Biochemist: How does the starting nanobody sit on our target, a thioesterase domain-containing protein from Oxalobacteraceae?

Target sequence: MEKIKQQYEVGGREGSAPHFKALLGFERLESPEGSAIVELKLRQEHCNFKGTVHGGVVMTLIDVAGYWAGVKKDVSEHIASTVSMNCSFLRGTGLAQTTSLRAEAQITKRGRSMYFSTIKVYACPGGEMLASGQGVFSVAQPR

Starting nanobody: QVQLVESGGGLVQPGRSLRLSCAASGYTIPGAYMAWYRQAPGKQRELVASIFSLNSTLYADSVKGRFTISRDNGKNTVYLQMNSLKPEDTAVYYCNVDNKDYWGQGTQVTVSS

Modelled complex:
Amino acid sequence: MEKIKQQYEVGGREGSAPHFKALLGFERLESPEGSAIVELKLRQEHCNFKGTVHGGVVMTLIDVAGYWAGVKKDVSEHIASTVSMNCSFLRGTGLAQTTSLRAEAQITKRGRSMYFSTIKVYACPGGEMLASGQGVFSVAQPR
Amino acid sequence: QVQLVESGGGLVQPGRSLRLSCAASGYTIPGAYMAWYRQAPGKQRELVASIFSLNSTLYADSVKGRFTISRDNGKNTVYLQMNSLKPEDTAVYYCNVDNKDYWGQGTQVTVSS
Repeated sequence: MEKIKQQYEVGGREGSAPHFKALLGFERLESPEGSAIVELKLRQEHCNFKGTVHGGVVMTLIDVAGYWAGVKKDVSEHIASTVSMNCSFLRGTGLAQTTSLRAEAQITKRGRSMYFSTIKVYACPGGEMLASGQGVFSVAQPR
Repeated sequence: QVQLVESGGGLVQPGRSLRLSCAASGYTIPGAYMAWYRQAPGKQRELVASIFSLNSTLYADSVKGRFTISRDNGKNTVYLQMNSLKPEDTAVYYCNVDNKDYWGQGTQVTVSS
């Protein structure tokens, strides 16, 4: 219990409440404008009982990287919402051969009220593509 | 037909620099995963550096801070800048694209006094 609280006490305006980002442990790397790069260091909690990375973890990286491609790294995370996403799973991986996942997203179309991203997810260090996908995100209107 | 041609190797003293090139033909490098591997005699081939579709990079611990991978999409070429070379960097260097089983002849790097 105390270890879980420490993991979830990442800084923020919401106080000590756990955050999904802190729970899964993904982080955003530097990338060109209109893109996002997300890294997730693998842990057993990301895997099923057979040691294979859960498809839901891969889908989360697609969602988060796709969303962040339209958000500057040091700006609020609350300016858009996921409308739809798809994922093609190309191969699985696990802790025996993979230490981290890297998702790379790029905007393909930006309109007034939404943007479209394409995303690729790689296993590291080997560089195998695990999945690819697309996402559509709505932009919050200013008040 | 995919062809990968490595070049830029040579014999250099410790502490010096070399820049390797890998020219690709028959395959589009923009948006591809590219990697440099090396193999010393009697040893397994090892991953040295990678560049991903958006130009993020990954390095083996033994070369971090000394080697830099980059690419020129206009020339369909990937590079490995090798600074502060050490005798343990002696190997044949190979490039690879998208983890395909296409390999060139490689380029020899020898770091010796």

Structural biologist: All structures and binding effects here are computed, not measured. Numbering runs sequentially along each chain, without an antibody scheme. The binder's CDR2, including F52, S53, L54, S56 and T57, lies across target strands bearing R102, E104 and Y122. Binder Y33, L47, L58 and N99 meet the adjoining target loop, P125 to G127, while the backbone of binder G31 hydrogen-bonds to target K120.

Biochemist: What do the binder edits S53P and L58H do together?

Structural biologist: Predicted affinity increases, making this variant the current lead. P53 rests against target Y122, giving up serine's hydrogen bonds to E104 and Y122, while H58 keeps leucine's contacts with target C124 and P125. Binder L54 leaves target A105, and binder S56 loses its bond to E104. These contacts don't explain the gain, and neither edit can be credited alone.

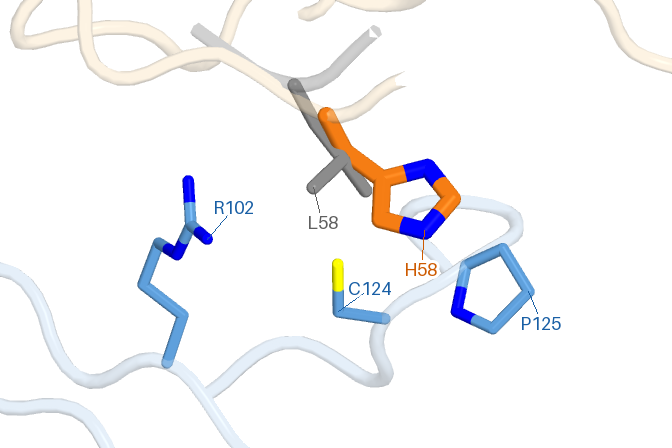
L58H beside target R102, C124 and P125, with the old side chain gray, the new one orange and target residues blue. Each close-up shows one of several predicted models, with close polar atoms joined by dashes; the text goes by what most predictions agree on, which may be fewer bonds.

Biochemist: What about F52I?

Structural biologist: Predicted affinity decreases sharply. F52 lies against target R102, Y122, C124 and G127, but with isoleucine the binder cannot be placed reliably. A branched side chain probably cannot replace that broad, flat ring.

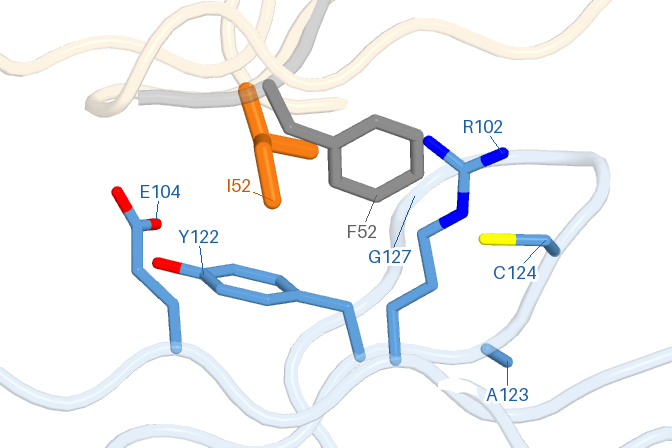
F52I with target R102, Y122, C124 and G127.

Biochemist: And Y33F, in CDR1?

Structural biologist: It increases predicted affinity and is carried forward. Removing the hydroxyl costs a hydrogen bond to the backbone of target G126, but the ring still covers G126 and G127, and binder P53 gains contact with target E104. Glycines leave the backbone exposed, which may suit a flat ring.

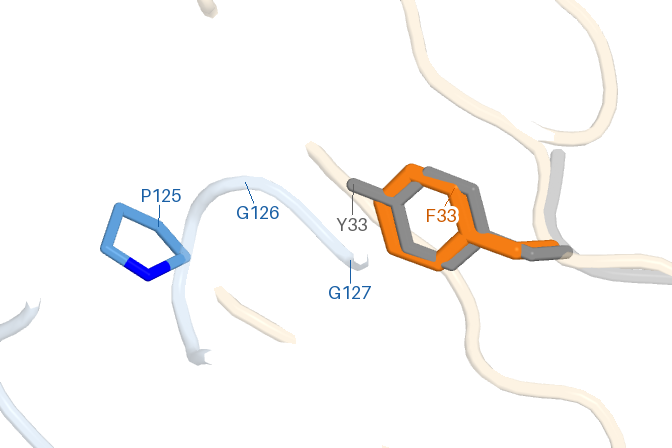
Y33F beside target P125, G126 and G127.

Biochemist: How does F33R fare?

Structural biologist: Here predicted affinity decreases. Arginine touches target G127 but no longer G126. Binder N99 also loses its hydrogen bond to G126, and binder F52 and P53 lose contact with target R102 and E104, respectively. Binder S56 regains its bond to E104, apparently without making up for the missing ring.

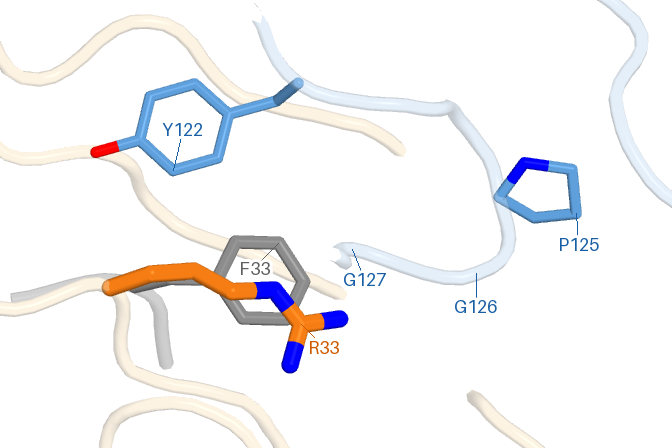
F33R with target Y122, P125, G126 and G127.

Biochemist: What happens with F52N plus L54H?

Structural biologist: The pair decreases predicted affinity, and the binder sits differently. N52 hydrogen-bonds to target E104 and Y122 in place of the ring's broad contact. L54 lies against target I37, E104 and Q106, whereas H54 meets Y122 and bonds to the G127 backbone. Lost nonpolar packing may be the cost, though the edits cannot be separated.

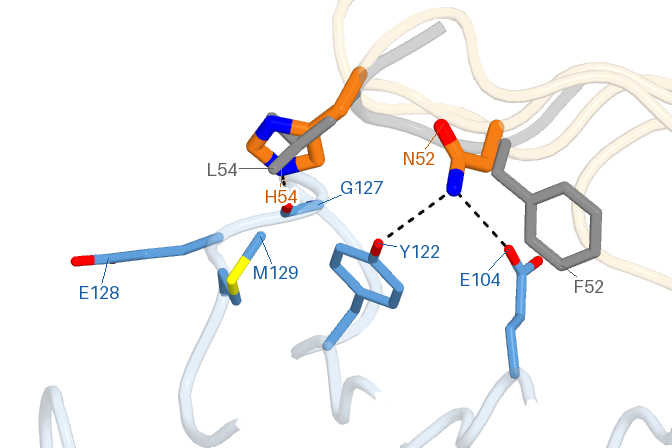
F52N and L54H near target E104, Y122 and G127, with the old binder laid onto the new pose.

Biochemist: And H58Y?

Structural biologist: Predicted affinity is essentially unchanged, so the current lead keeps H58. Either ring rests on target C124 and P125, suggesting that both serve the same purpose.

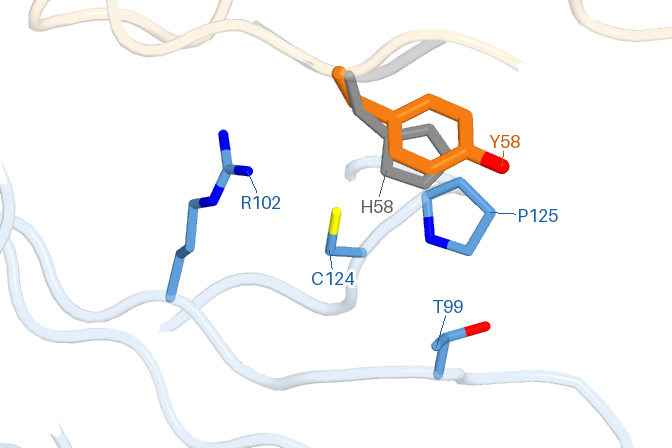
H58Y beside target R102, C124 and P125.

Biochemist: What comes of combining P53I and S56D?

Structural biologist: A large decrease in predicted affinity. In the current lead, P53 touches target E104 and Y122, and S56 hydrogen-bonds to target R102. The variant has no dependable placement to compare with that. Aspartate might be repelled by E104, or isoleucine might disturb the binder's loop.

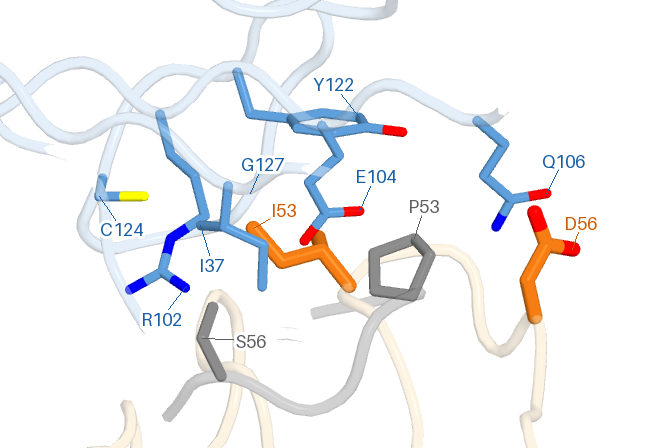
P53I and S56D with target I37, R102, E104 and Y122.

Biochemist: What does P53D do?

Structural biologist: Predicted affinity decreases steeply. Proline's packing against target E104 and Y122 gives way to a salt bridge with target K120 and a backbone hydrogen bond to E104, which binder S56 now bonds as well. However, D53 puts its negative charge close to that of E104. Repulsion and lost packing plausibly outweigh the new bonds.

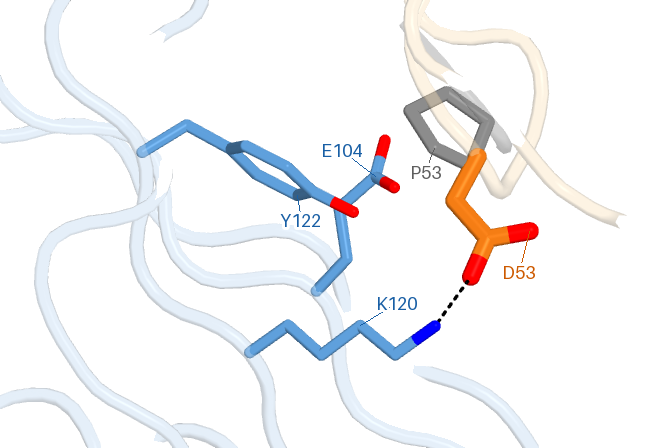
P53D among target E104, K120 and Y122.

Biochemist: How about P53H with L54S?

Structural biologist: This variant decreases predicted affinity and shifts the pose. H53 keeps contact with target Y122, reaches G127 and forms hydrogen bonds with E104 and G127. S54 bonds to target E104 but lacks leucine's packing against I37, E104 and Q106. Extra hydrogen bonds again seem a poor trade, although either edit could be responsible.

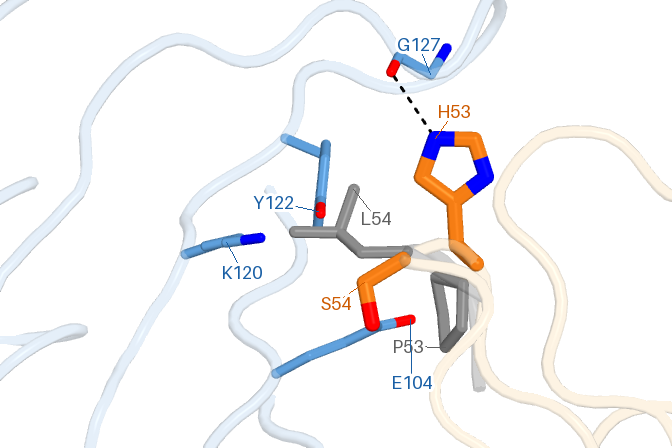
P53H and L54S near target E104, Y122 and G127, with the old binder laid onto the new pose.

Biochemist: And S56T?

Structural biologist: Predicted affinity decreases greatly. Threonine retains serine's hydrogen bond to target R102 and adds contact with I37 and R102. Its extra methyl group may crowd the site, but the contacts don't account for so large a loss.

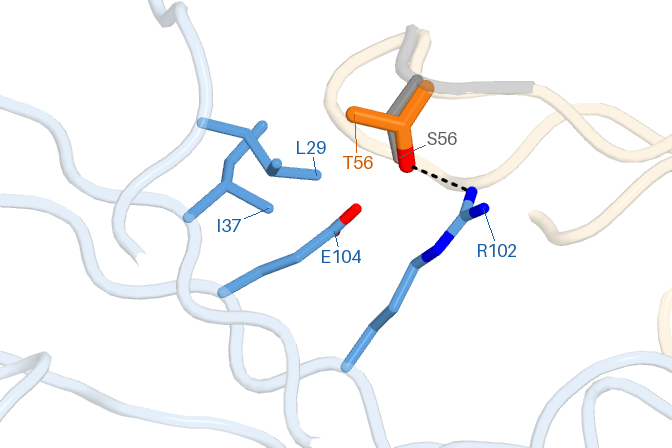
S56T beside target L29, I37, R102 and E104.

Biochemist: What is the result of F52M?

Structural biologist: It brings a steep decrease in predicted affinity, and the binder's position becomes uncertain. Methionine is hydrophobic but flexible. Taken with isoleucine, it suggests that the surface around target Y122 and C124 prefers an aromatic ring.

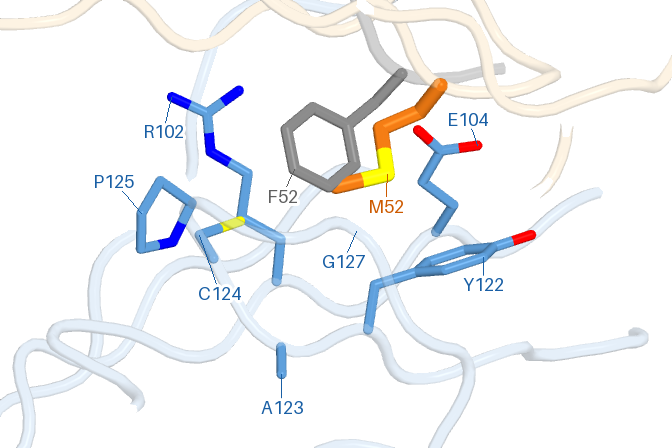
F52M with target R102, Y122, C124 and G127.

Biochemist: And F52Y?

Structural biologist: Predicted affinity increases, and this becomes the current lead. The ring stays against target Y122, C124 and G127, and tyrosine adds a hydrogen bond to the backbone of target A123. Its contact with target R102 goes, as does that between binder L47 and target P125. The gain probably comes from adding a bond while preserving the ring.

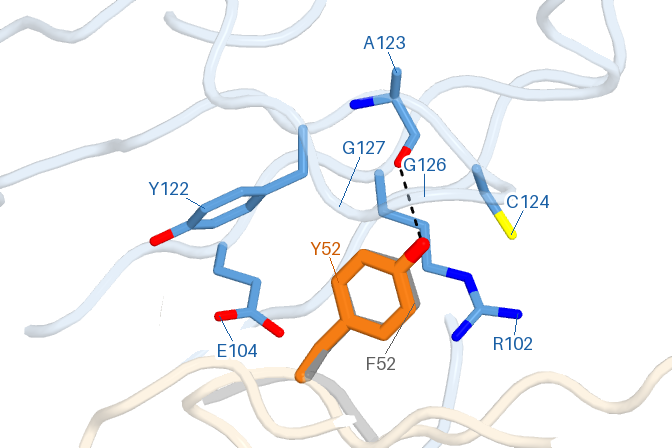
F52Y with target Y122, A123, C124 and G127.

Biochemist: What follows from H58E?

Structural biologist: A decrease in predicted affinity. Glutamate still touches target C124 and P125, but binder Y52 loses its bond to target A123 and binder P53 leaves target E104. Binder Y52 and S56 gain packing against target R102, and S56 bonds to E104. The charge may unsettle the seating of CDR2.

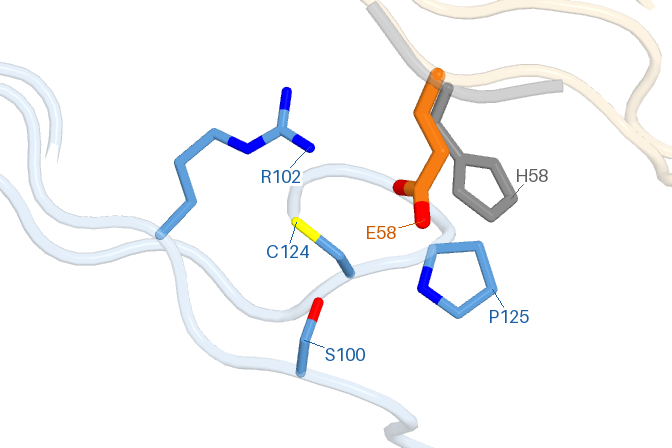
H58E beside target R102, C124 and P125.

Biochemist: What does F33Y do in this setting?

Structural biologist: Predicted affinity holds about level, so F33 stays. Tyrosine restores the hydrogen bond to the backbone of target G126 and keeps the ring against G126 and G127. In neither comparison does that hydroxyl bring a clear benefit.

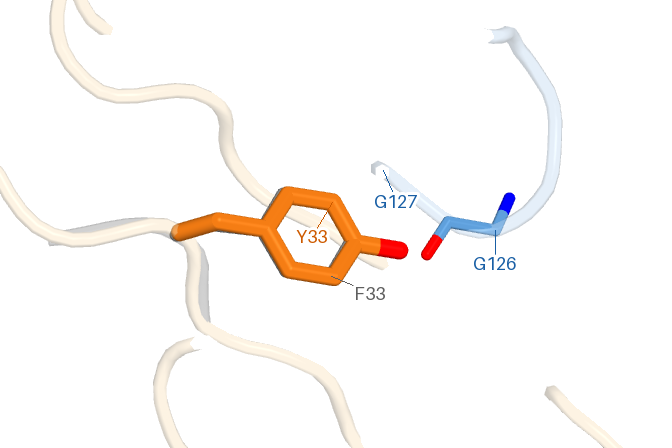
F33Y beside target G126 and G127.

Biochemist: And S56D on its own?

Structural biologist: Predicted affinity decreases sharply. Serine hydrogen-bonds to target R102, whereas aspartate yields no trustworthy arrangement of the complex. Although R102 is positive, nearby target E104 is negative, so charge or size could be the problem. This edit could also suffice to explain the loss when paired with P53I.

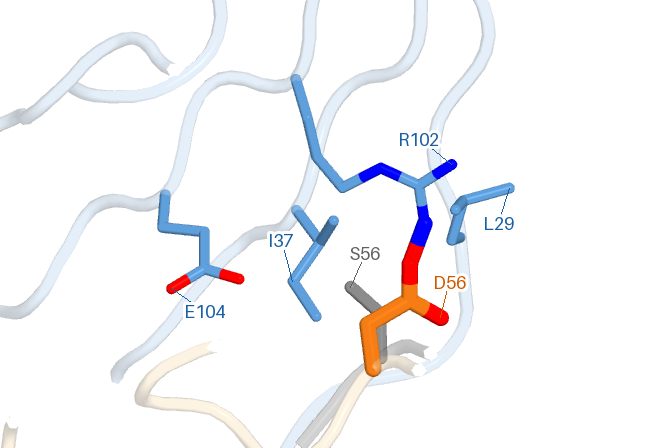
S56D with target L29, I37, R102 and E104.

Biochemist: Which design is best overall?

Structural biologist: The one carrying Y33F, F52Y, S53P and L58H. Its predicted affinity is far higher than the starting design's, and its interface is modelled with confidence.

Final sequence: QVQLVESGGGLVQPGRSLRLSCAASGYTIPGAFMAWYRQAPGKQRELVASIYPLNSTHYADSVKGRFTISRDNGKNTVYLQMNSLKPEDTAVYYCNVDNKDYWGQGTQVTVSS

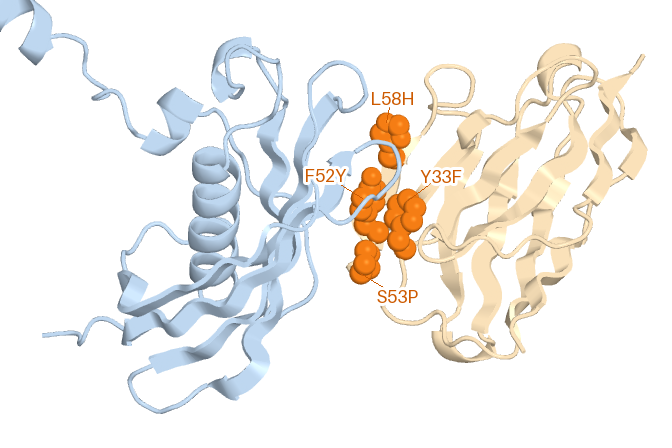
The whole final complex, with the target pale blue, the binder pale orange and side chains that differ from the start as orange spheres.

Biochemist: So what does this target want from a binder?

Structural biologist: The predictions favor rings against the target stretch from Y122 to G127: tyrosine at binder position 52, reaching the A123 backbone, phenylalanine or tyrosine at 33, and histidine or tyrosine at 58. Around target E104, they favor binder P53 and L54 for packing, though L54 is never edited alone, and a small serine at 56 bonding to target R102. Binder T57 and N99 add hydrogen bonds to target R102 and G126, respectively.

On the binder, they disfavor nonaromatic residues at 52, aspartate at 53 or 56, threonine at 56, arginine at 33 and glutamate at 58. New polar contacts appear to be poor substitutes for well-fitted packing on this surface.